The target was protein YhgF from Bacillota, with the sequence: MRPERDPRDELPAPLLKKDVLQLEDLKSGMELQGTVRNVVDFGAFVDIGVKQDGLVHISKLTKRFVKHPLDIVSVGDIVTVWVDSVDKQKGRVSLTMLPPGE

The starting binder was a nanobody (VHH), numbered here sequentially along the chain: QVQLQESGGGLVQAGGSLRLSCAASGNISGIDYMGWYRQAPGKEREFVAGIYDGTGYYADSVKGRFTISRDNAKNTVYLQMNSLKPEDTAVYYCAAQYWGSYPKYWGQGTQVTVSS

Folding the sequences together gives this model.
Amino acid sequence: MRPERDPRDELPAPLLKKDVLQLEDLKSGMELQGTVRNVVDFGAFVDIGVKQDGLVHISKLTKRFVKHPLDIVSVGDIVTVWVDSVDKQKGRVSLTMLPPGE
Amino acid sequence: QVQLQESGGGLVQAGGSLRLSCAASGNISGIDYMGWYRQAPGKEREFVAGIYDGTGYYADSVKGRFTISRDNAKNTVYLQMNSLKPEDTAVYYCAAQYWGSYPKYWGQGTQVTVSS
């Protein structure tokens, strides 16, 4: 008798998680879709398909004052972000949820 | 583990100034964010100021009066507090966070008391 398993655990790697974006591909102003992976006091970490999650600082979530980033985003949200800056030496990406020019 | 040690608290008259320091030691590699929080008696701990990548961010109640800075060589963050008000009376805590989902680390706190 086969053991009972969650179907998600037995998927073939049908969509090998292919990270088609490399850090060096990112440019300031580039628009991306990402998934919120963690929310901390100073912002949200968003998975945009590179090695490390990018950070949306609390000041970049919306133009209004925000007491806590959880007031604006939650883990699992799909958000539109723009690349604010890239620190290639540390492999880190700063993101904004404010559209360019805002 | 990261250890955070605050200093510089004390008693000061309204309108005065204090400078808080928070020295980090232990596994400090990869700490990108350090910040100051405060808790008055009977109130929740609230954000005061944070520094990320050399840039300070402030709660509205302290903007223009407080300045956060970081000395990376000493692994120390400072909070310069000017034009102090009785409402600033609280225990001030230093916090540090790594990039990503790691836990926030806290210091033991330093008391700031502003008398009228």

All structures and effects described here were computed, and none rests on a binding measurement.

The first variant combined Tyr33→Asn in the binder's CDR1 loop with Trp99→Tyr in CDR3, making both side chains smaller. The starting design, which served as the baseline, could not be placed reliably on the target, so its residues had no assignable contacts. The variant ranked lower. Its placement was also uncertain, which left the result without a structural explanation.

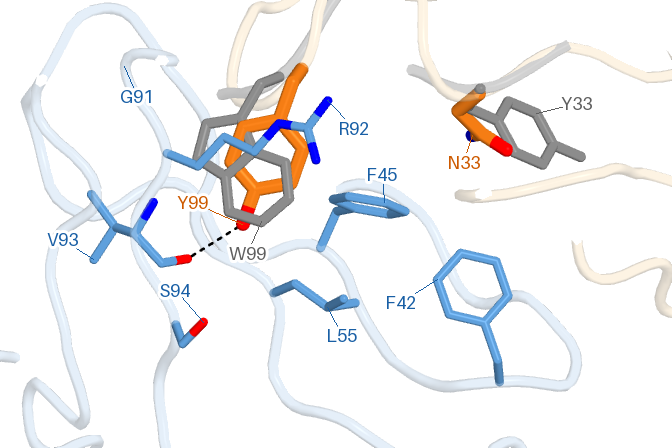
Trp99→Tyr and Tyr33→Asn are shown with the old binder laid onto the new pose, old side chains in gray, new ones in orange, and target residues including Phe42, Phe45, Leu55 and Arg92 in blue. The close-ups each come from a single predicted structure, whose polar contacts are dashed; only those that persist from model to model count as bonds in the text.

Tyr33→Arg and Gln97→Leu, again made in the starting design, put a positive charge in CDR1 and exchanged a CDR3 amide for a hydrocarbon side chain. Predicted binding was reduced. No dependable pose emerged to show whether the charge or the loss of hydrogen-bonding capacity mattered.

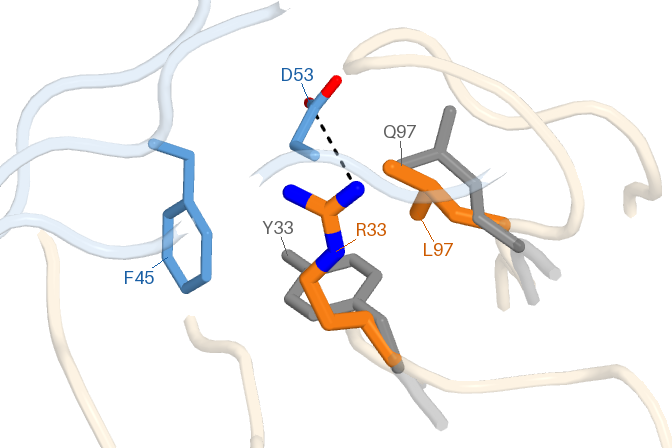
Tyr33→Arg and Gln97→Leu appear with target Phe45 and Asp53, the old binder overlaid on the new pose.

The next variant carried Gly30→Glu and Tyr33→Gln in CDR1 and Gly100→Phe in CDR3. It was predicted to bind more weakly than the baseline, and its contacts were unresolved. Replacing two glycines may have restricted the loops, but this could not be separated from the removal of the tyrosine ring.

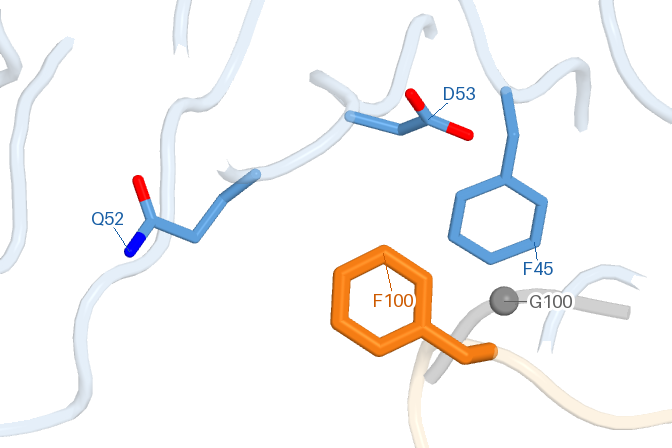
Gly100→Phe is shown with target Phe45, Gln52 and Asp53.

In CDR2, Tyr52→Thr and Tyr57→Val replaced two aromatic side chains with short, β-branched ones. The pair ranked lower and gave no settled binding mode. A loss of aromatic surface available for packing was one possible cause.

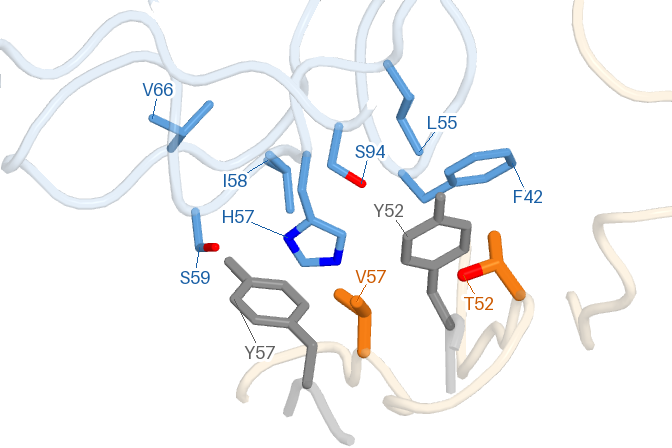
Tyr57→Val and Tyr52→Thr are drawn with target residues including Phe42, Leu55, His57 and Ile58.

A related variant joined Tyr52→Ser and Tyr57→Val to Gly100→Ala, which added a methyl group in CDR3. Together these mutations were predicted to be harmful. The pose remained uncertain, and because both CDR2 tyrosines had again been removed at once, their roles could not be distinguished.

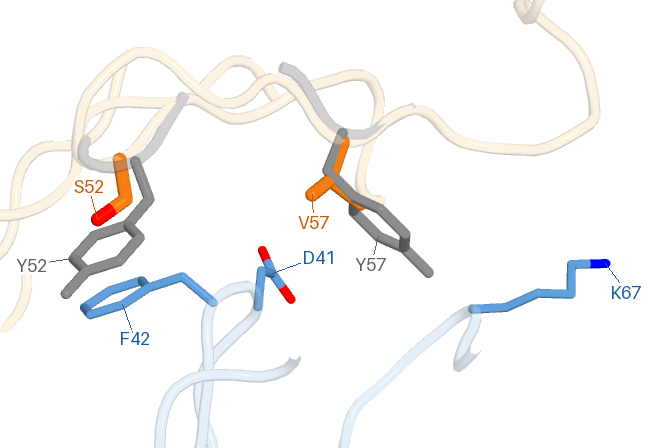
Tyr57→Val and Tyr52→Ser appear with target Asp41, Phe42 and Lys67, the old binder superimposed on the new pose.

Asp32→Tyr, Tyr52→Glu and Gly100→Asp removed a negative charge from CDR1 and added one each to CDR2 and CDR3. Predicted binding was reduced relative to the starting design. With no trustworthy model of the complex, the effect could not be traced to any particular charge.

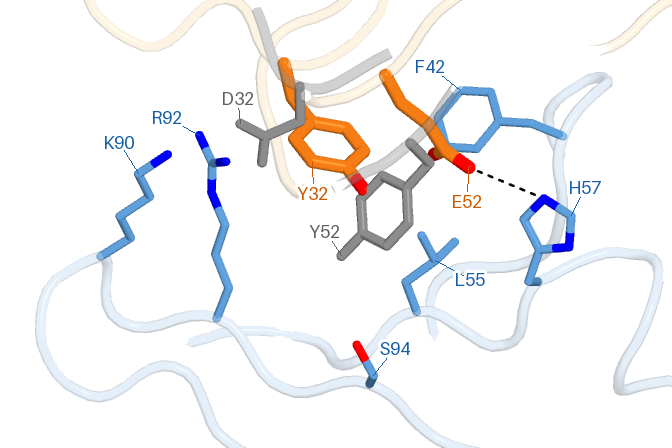
Tyr52→Glu and Asp32→Tyr are shown with target residues including Phe42, His57, Lys90 and Arg92.

Tyr33→Asn was then paired with Ser101→Tyr, taking a ring out of CDR1 and adding one to CDR3. This variant ranked below the baseline and could not be positioned with confidence. Any benefit of either mutation was apparently outweighed by the other.

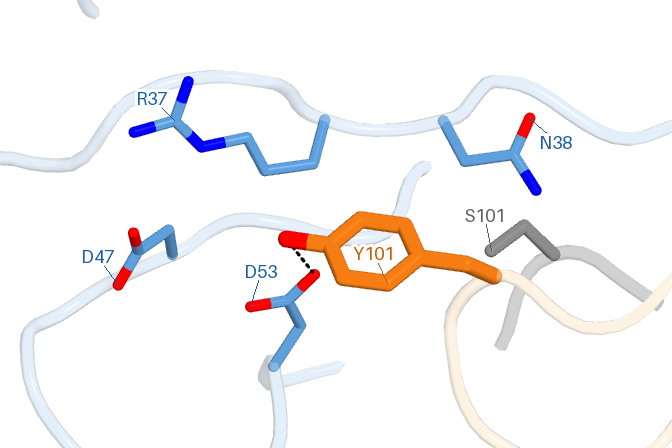
Ser101→Tyr is drawn with target Arg37, Asn38, Asp47 and Asp53.

Gly56→Pro constrained the CDR2 backbone, while Gln97→Ala and Trp99→Tyr trimmed two CDR3 side chains. The resulting nanobody was predicted to bind more weakly. Its orientation on the target was undetermined, so an altered loop shape and lost side-chain surface both remained possible explanations.

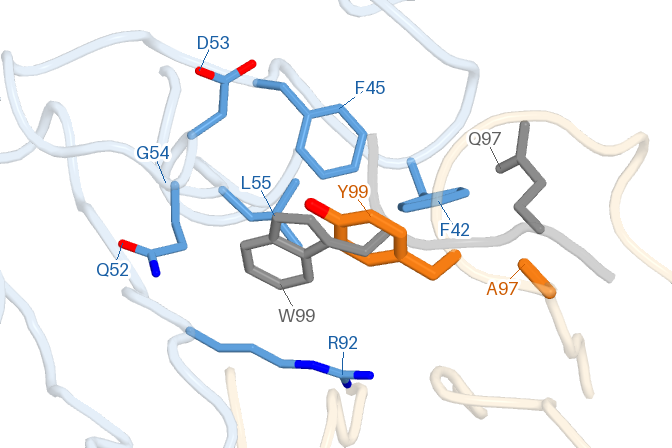
Trp99→Tyr and Gln97→Ala appear with target residues including Phe42, Phe45, Leu55 and Arg92.

Tyr33→Arg and Ser101→Asp introduced opposite charges into CDR1 and CDR3. The combination was predicted to be harmful. Charged groups are costly to bury without a partner, although no reliable contacts were available to test that explanation.

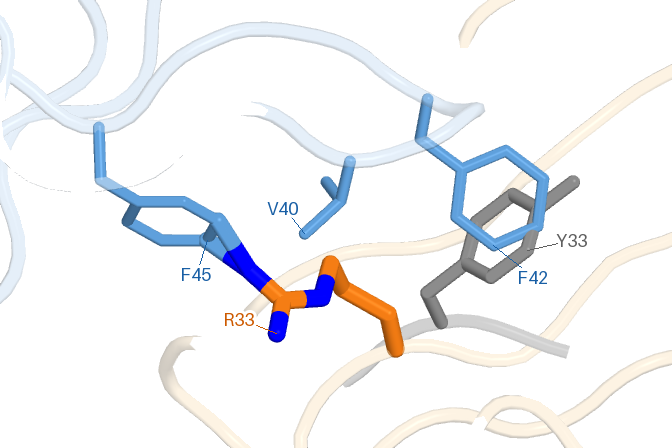
Tyr33→Arg is shown with target Val40, Phe42 and Phe45.

Tyr33→Trp enlarged the CDR1 aromatic side chain, and Lys104→His replaced a flexible cation in CDR3 with a shorter, mostly neutral group. The variant ranked lower, again without a well-defined pose. Keeping an aromatic residue at binder position 33 was thus insufficient in this combination.

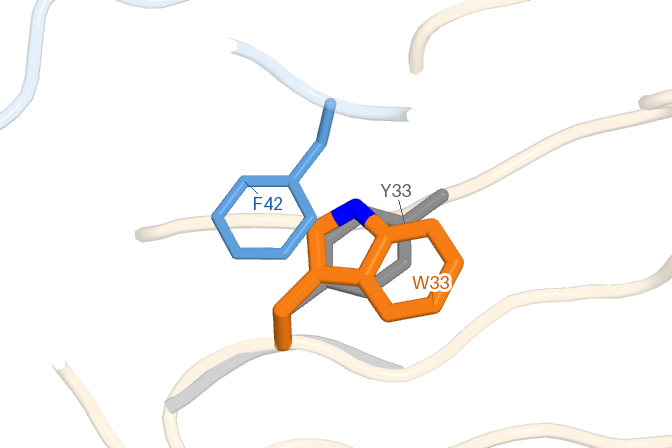
Tyr33→Trp is drawn with target Phe42.

Tyr33→Leu and Tyr52→Phe made CDR1 and CDR2 more hydrophobic, each mutation removing a hydroxyl group. Predicted binding was reduced, and the model was too uncertain to indicate why. The starting design remained the baseline.

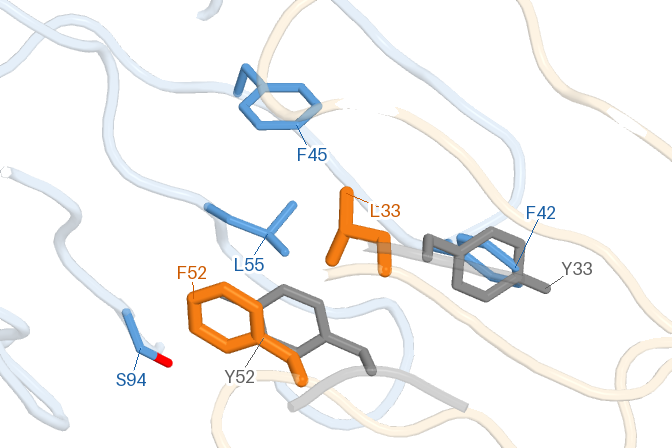
Tyr52→Phe and Tyr33→Leu appear with target Phe42, Phe45, Leu55 and Ser94.

Tyr57→Thr in CDR2 and Tyr102→Pro in CDR3 replaced two tyrosines whose contacts in the starting design were unknown. This variant was predicted to bind more tightly and became the baseline, with both mutations carried forward. It adopted a well-defined pose in which binder Pro102 rested against Asn38 on a target strand, while binder Thr57 only grazed target His57 and Ile58. Proline restricts the backbone and may have held CDR3 in a shape suited to the site. Alternatively, the smaller threonine may have let CDR2 settle closer to the target. Neither mutation was tested alone, so the gain could be assigned only to the pair.

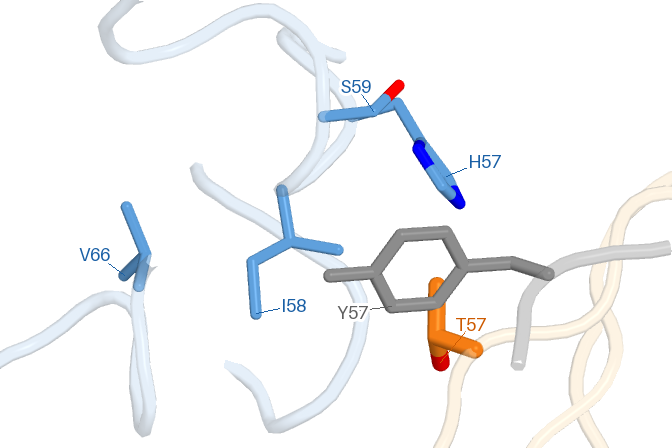
Tyr57→Thr is shown with target His57, Ile58, Ser59 and Val66.

Gln97→His and Trp99→Tyr were next made in CDR3. In the new baseline, binder Gln97 lay against target Val40 and Phe42, and binder Trp99 packed against target Phe45, Leu55 and Arg92. The variant ranked far lower, and a reliable pose was no longer found. Tyrosine may have been too small to cover the surface spanned by the tryptophan's fused rings, and a rigid histidine may have fitted poorly where the flexible glutamine had been. Either mutation, or both, could have been responsible.

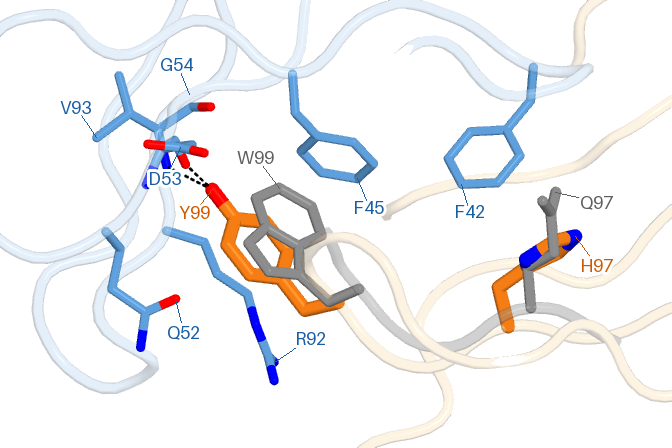
Trp99→Tyr and Gln97→His are drawn with target residues including Phe42, Phe45, Asp53 and Arg92.

Another variant combined Tyr33→Phe, Trp99→Asp and the reversion Pro102→Tyr. In the baseline, binder Tyr33 contacted target Phe42, binder Trp99 covered target Phe45, Leu55 and Arg92, and binder Pro102 met target Asn38. Predicted binding was greatly reduced, and no new contacts could be assigned. Although aspartate could in principle pair with target Arg92, a small charged group was probably a poor substitute for an indole against phenylalanine and leucine. The simultaneous loss of the proline and of the CDR1 hydroxyl prevented a firm attribution.

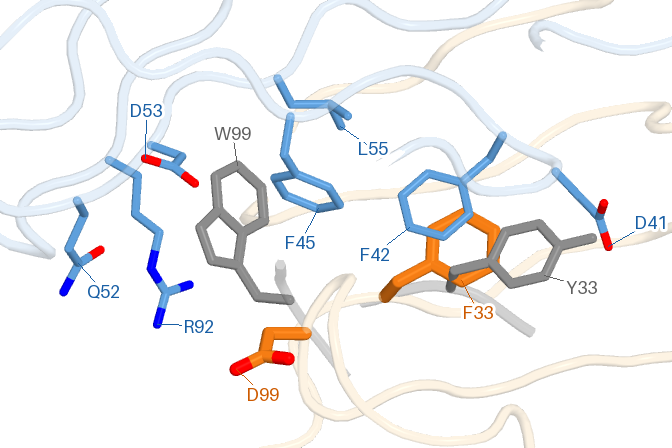
Trp99→Asp and Tyr33→Phe appear with target residues including Asp41, Phe42, Phe45, Leu55 and Arg92.

Tyr98→Arg, Gly100→Asn and Lys104→Arg all fell within CDR3. Beforehand, binder Tyr98 had no consistent contact with the target, binder Gly100 made a backbone hydrogen bond to target Asn38, and binder Lys104 lay against target Asp41 in a salt bridge. The triple variant ranked higher and was adopted as the baseline. Binder Asn100 kept the backbone bond, added hydrogen bonds to target Asn38 and Asp53, and packed against target Asn38 and Phe45. Binder Arg104 preserved the packing and salt bridge with target Asp41, whereas binder Arg98 merely brushed target Phe42. Nearby, binder Gln97 traded its packing against target Phe42 for Asp41, and binder Pro102 gained contact with target Val40. An amide can both donate and accept hydrogen bonds, which suits this polar patch and made the new asparagine a plausible source of the gain, although no variant isolated it.

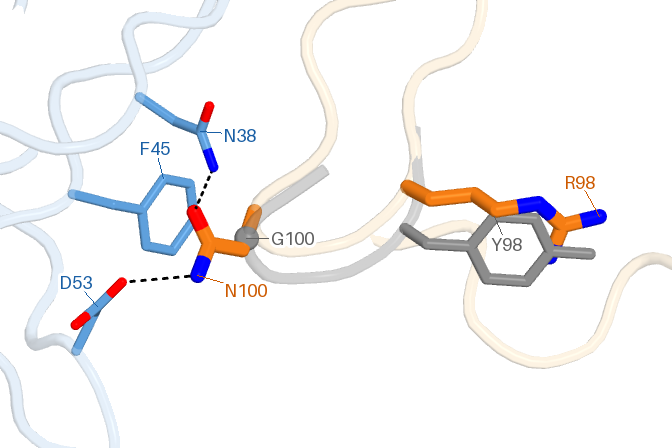
Gly100→Asn and Tyr98→Arg are shown with target Asn38, Phe45 and Asp53.

Tyr52→Leu in CDR2 was then combined with Gln97→Asn in CDR3. Binder Tyr52 had been seated against target Phe42, Leu55 and His57, while binder Gln97 touched target Val40 and Asp41 and hydrogen-bonded to the backbone of the latter. This variant was predicted to bind much more weakly, and its placement became uncertain. Asparagine retains the amide but is one methylene shorter, so it may have failed to reach the target backbone. Leucine, though hydrophobic, lacks the flat face that probably suited the two target rings.

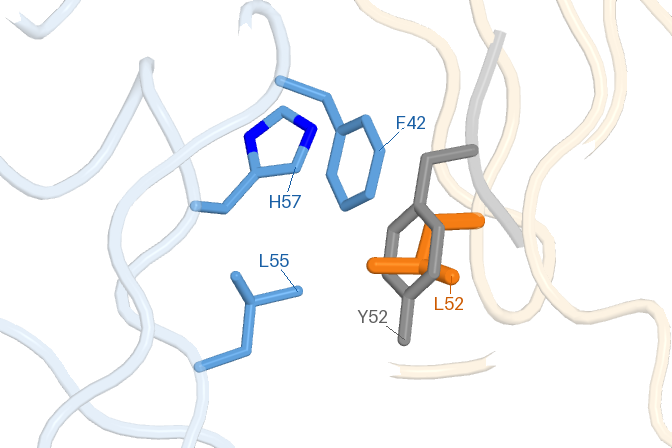
Tyr52→Leu is drawn with target Phe42, Leu55 and His57.

Tyr52→Trp and Ala59→Ser altered two CDR2 residues, the tyrosine that contacted target Phe42, Leu55 and His57 and an alanine in marginal contact with target Phe65. The pair was predicted to be very harmful and left no dependable pose. Since the alanine contributed so little contact, a poor fit of the larger indole seemed the likelier cause, though an effect of the polar serine was not excluded. Together with the preceding variant, this suggested that binder position 52 depended on shape as well as hydrophobicity.

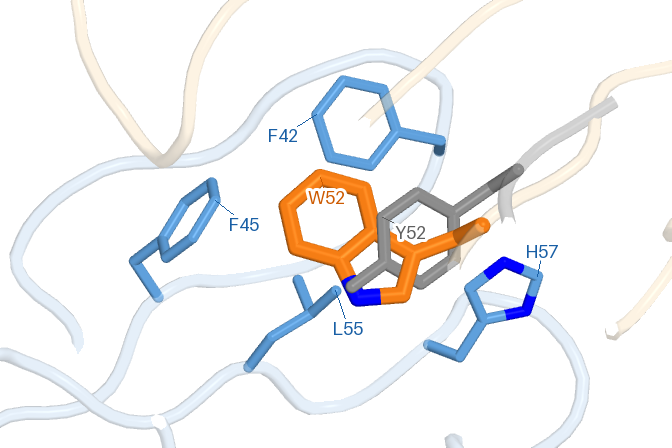
Tyr52→Trp appears with target Phe42, Phe45, Leu55 and His57.

Ala59→Val in CDR2 was paired with Pro103→Tyr in CDR3. Binder Ala59 had only skimmed target Phe65, and binder Pro103 had no persistent partner on the target. Predicted binding was improved, and both mutations were kept. Binder Val59 still made only slight contact with target Phe65, binder Tyr103 found no stable contact, and binder Pro102 lost its packing against target Asn38 and Val40. The contacts therefore did not explain the gain, which may have involved a change in CDR3 conformation.

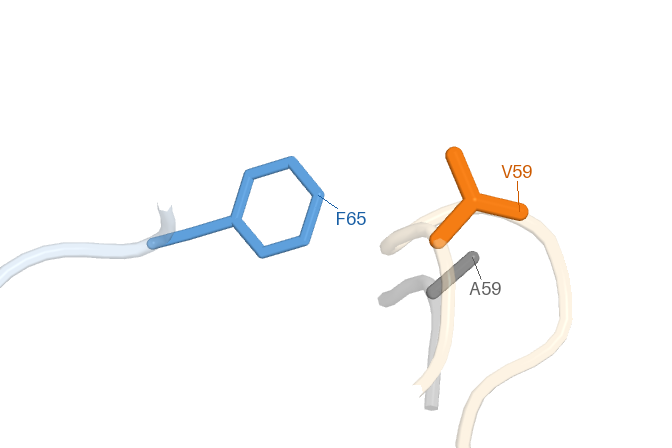
Ala59→Val is shown with target Phe65.

This last variant was the best overall and ranked far higher than the starting design. It carried Tyr57→Thr, Ala59→Val, Tyr98→Arg, Gly100→Asn, Tyr102→Pro, Pro103→Tyr and Lys104→Arg, giving the sequence: QVQLQESGGGLVQAGGSLRLSCAASGNISGIDYMGWYRQAPGKEREFVAGIYDGTGTYVDSVKGRFTISRDNAKNTVYLQMNSLKPEDTAVYYCAAQRWNSPYRYWGQGTQVTVSS

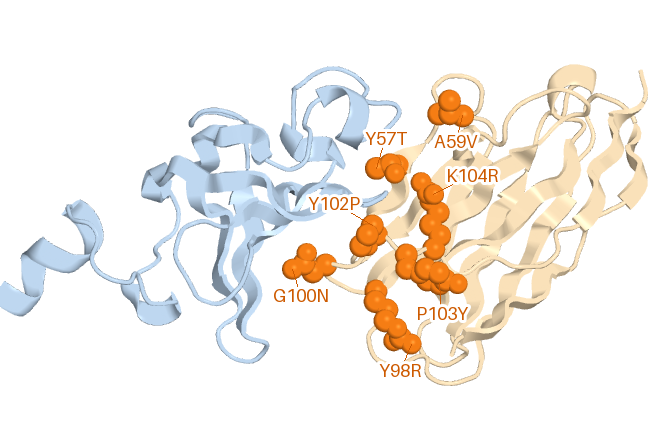
The whole final complex is shown with the target in pale blue, the binder in pale orange and the side chains that differ from the start as orange spheres.

Overall, the predictions favored a binder that laid aromatic side chains over the target's hydrophobic residues. In the confidently modelled final interface, binder Tyr33 packed against target Asp41 and Phe42, binder Tyr52 against target Phe42, Leu55 and His57, and binder Trp99 against target Phe45, Leu55 and Arg92. All three were present from the start.

The predictions also favored well-matched polar partners around these rings. Target Asp41 formed a salt bridge with binder Arg104, a role that lysine also filled, and hydrogen-bonded to binder framework Tyr37 and, through its backbone, to binder Gln97. A small amide at binder position 100 bridged target Asn38 and Asp53. Binder Asp32 paired with target Arg92, and binder framework Asp60 lay against target Phe65. Threonine at binder position 57 and proline at 102 were favored as a pair, despite little direct contact in the end.

Every variant that replaced binder Tyr33, Tyr52, Gln97 or Trp99 ranked lower, although each also carried other mutations. The predictions thus argued against resizing or charging those aromatic residues or changing the glutamine's reach, and favored keeping them while adding hydrogen bonds and varying the neighboring loop positions.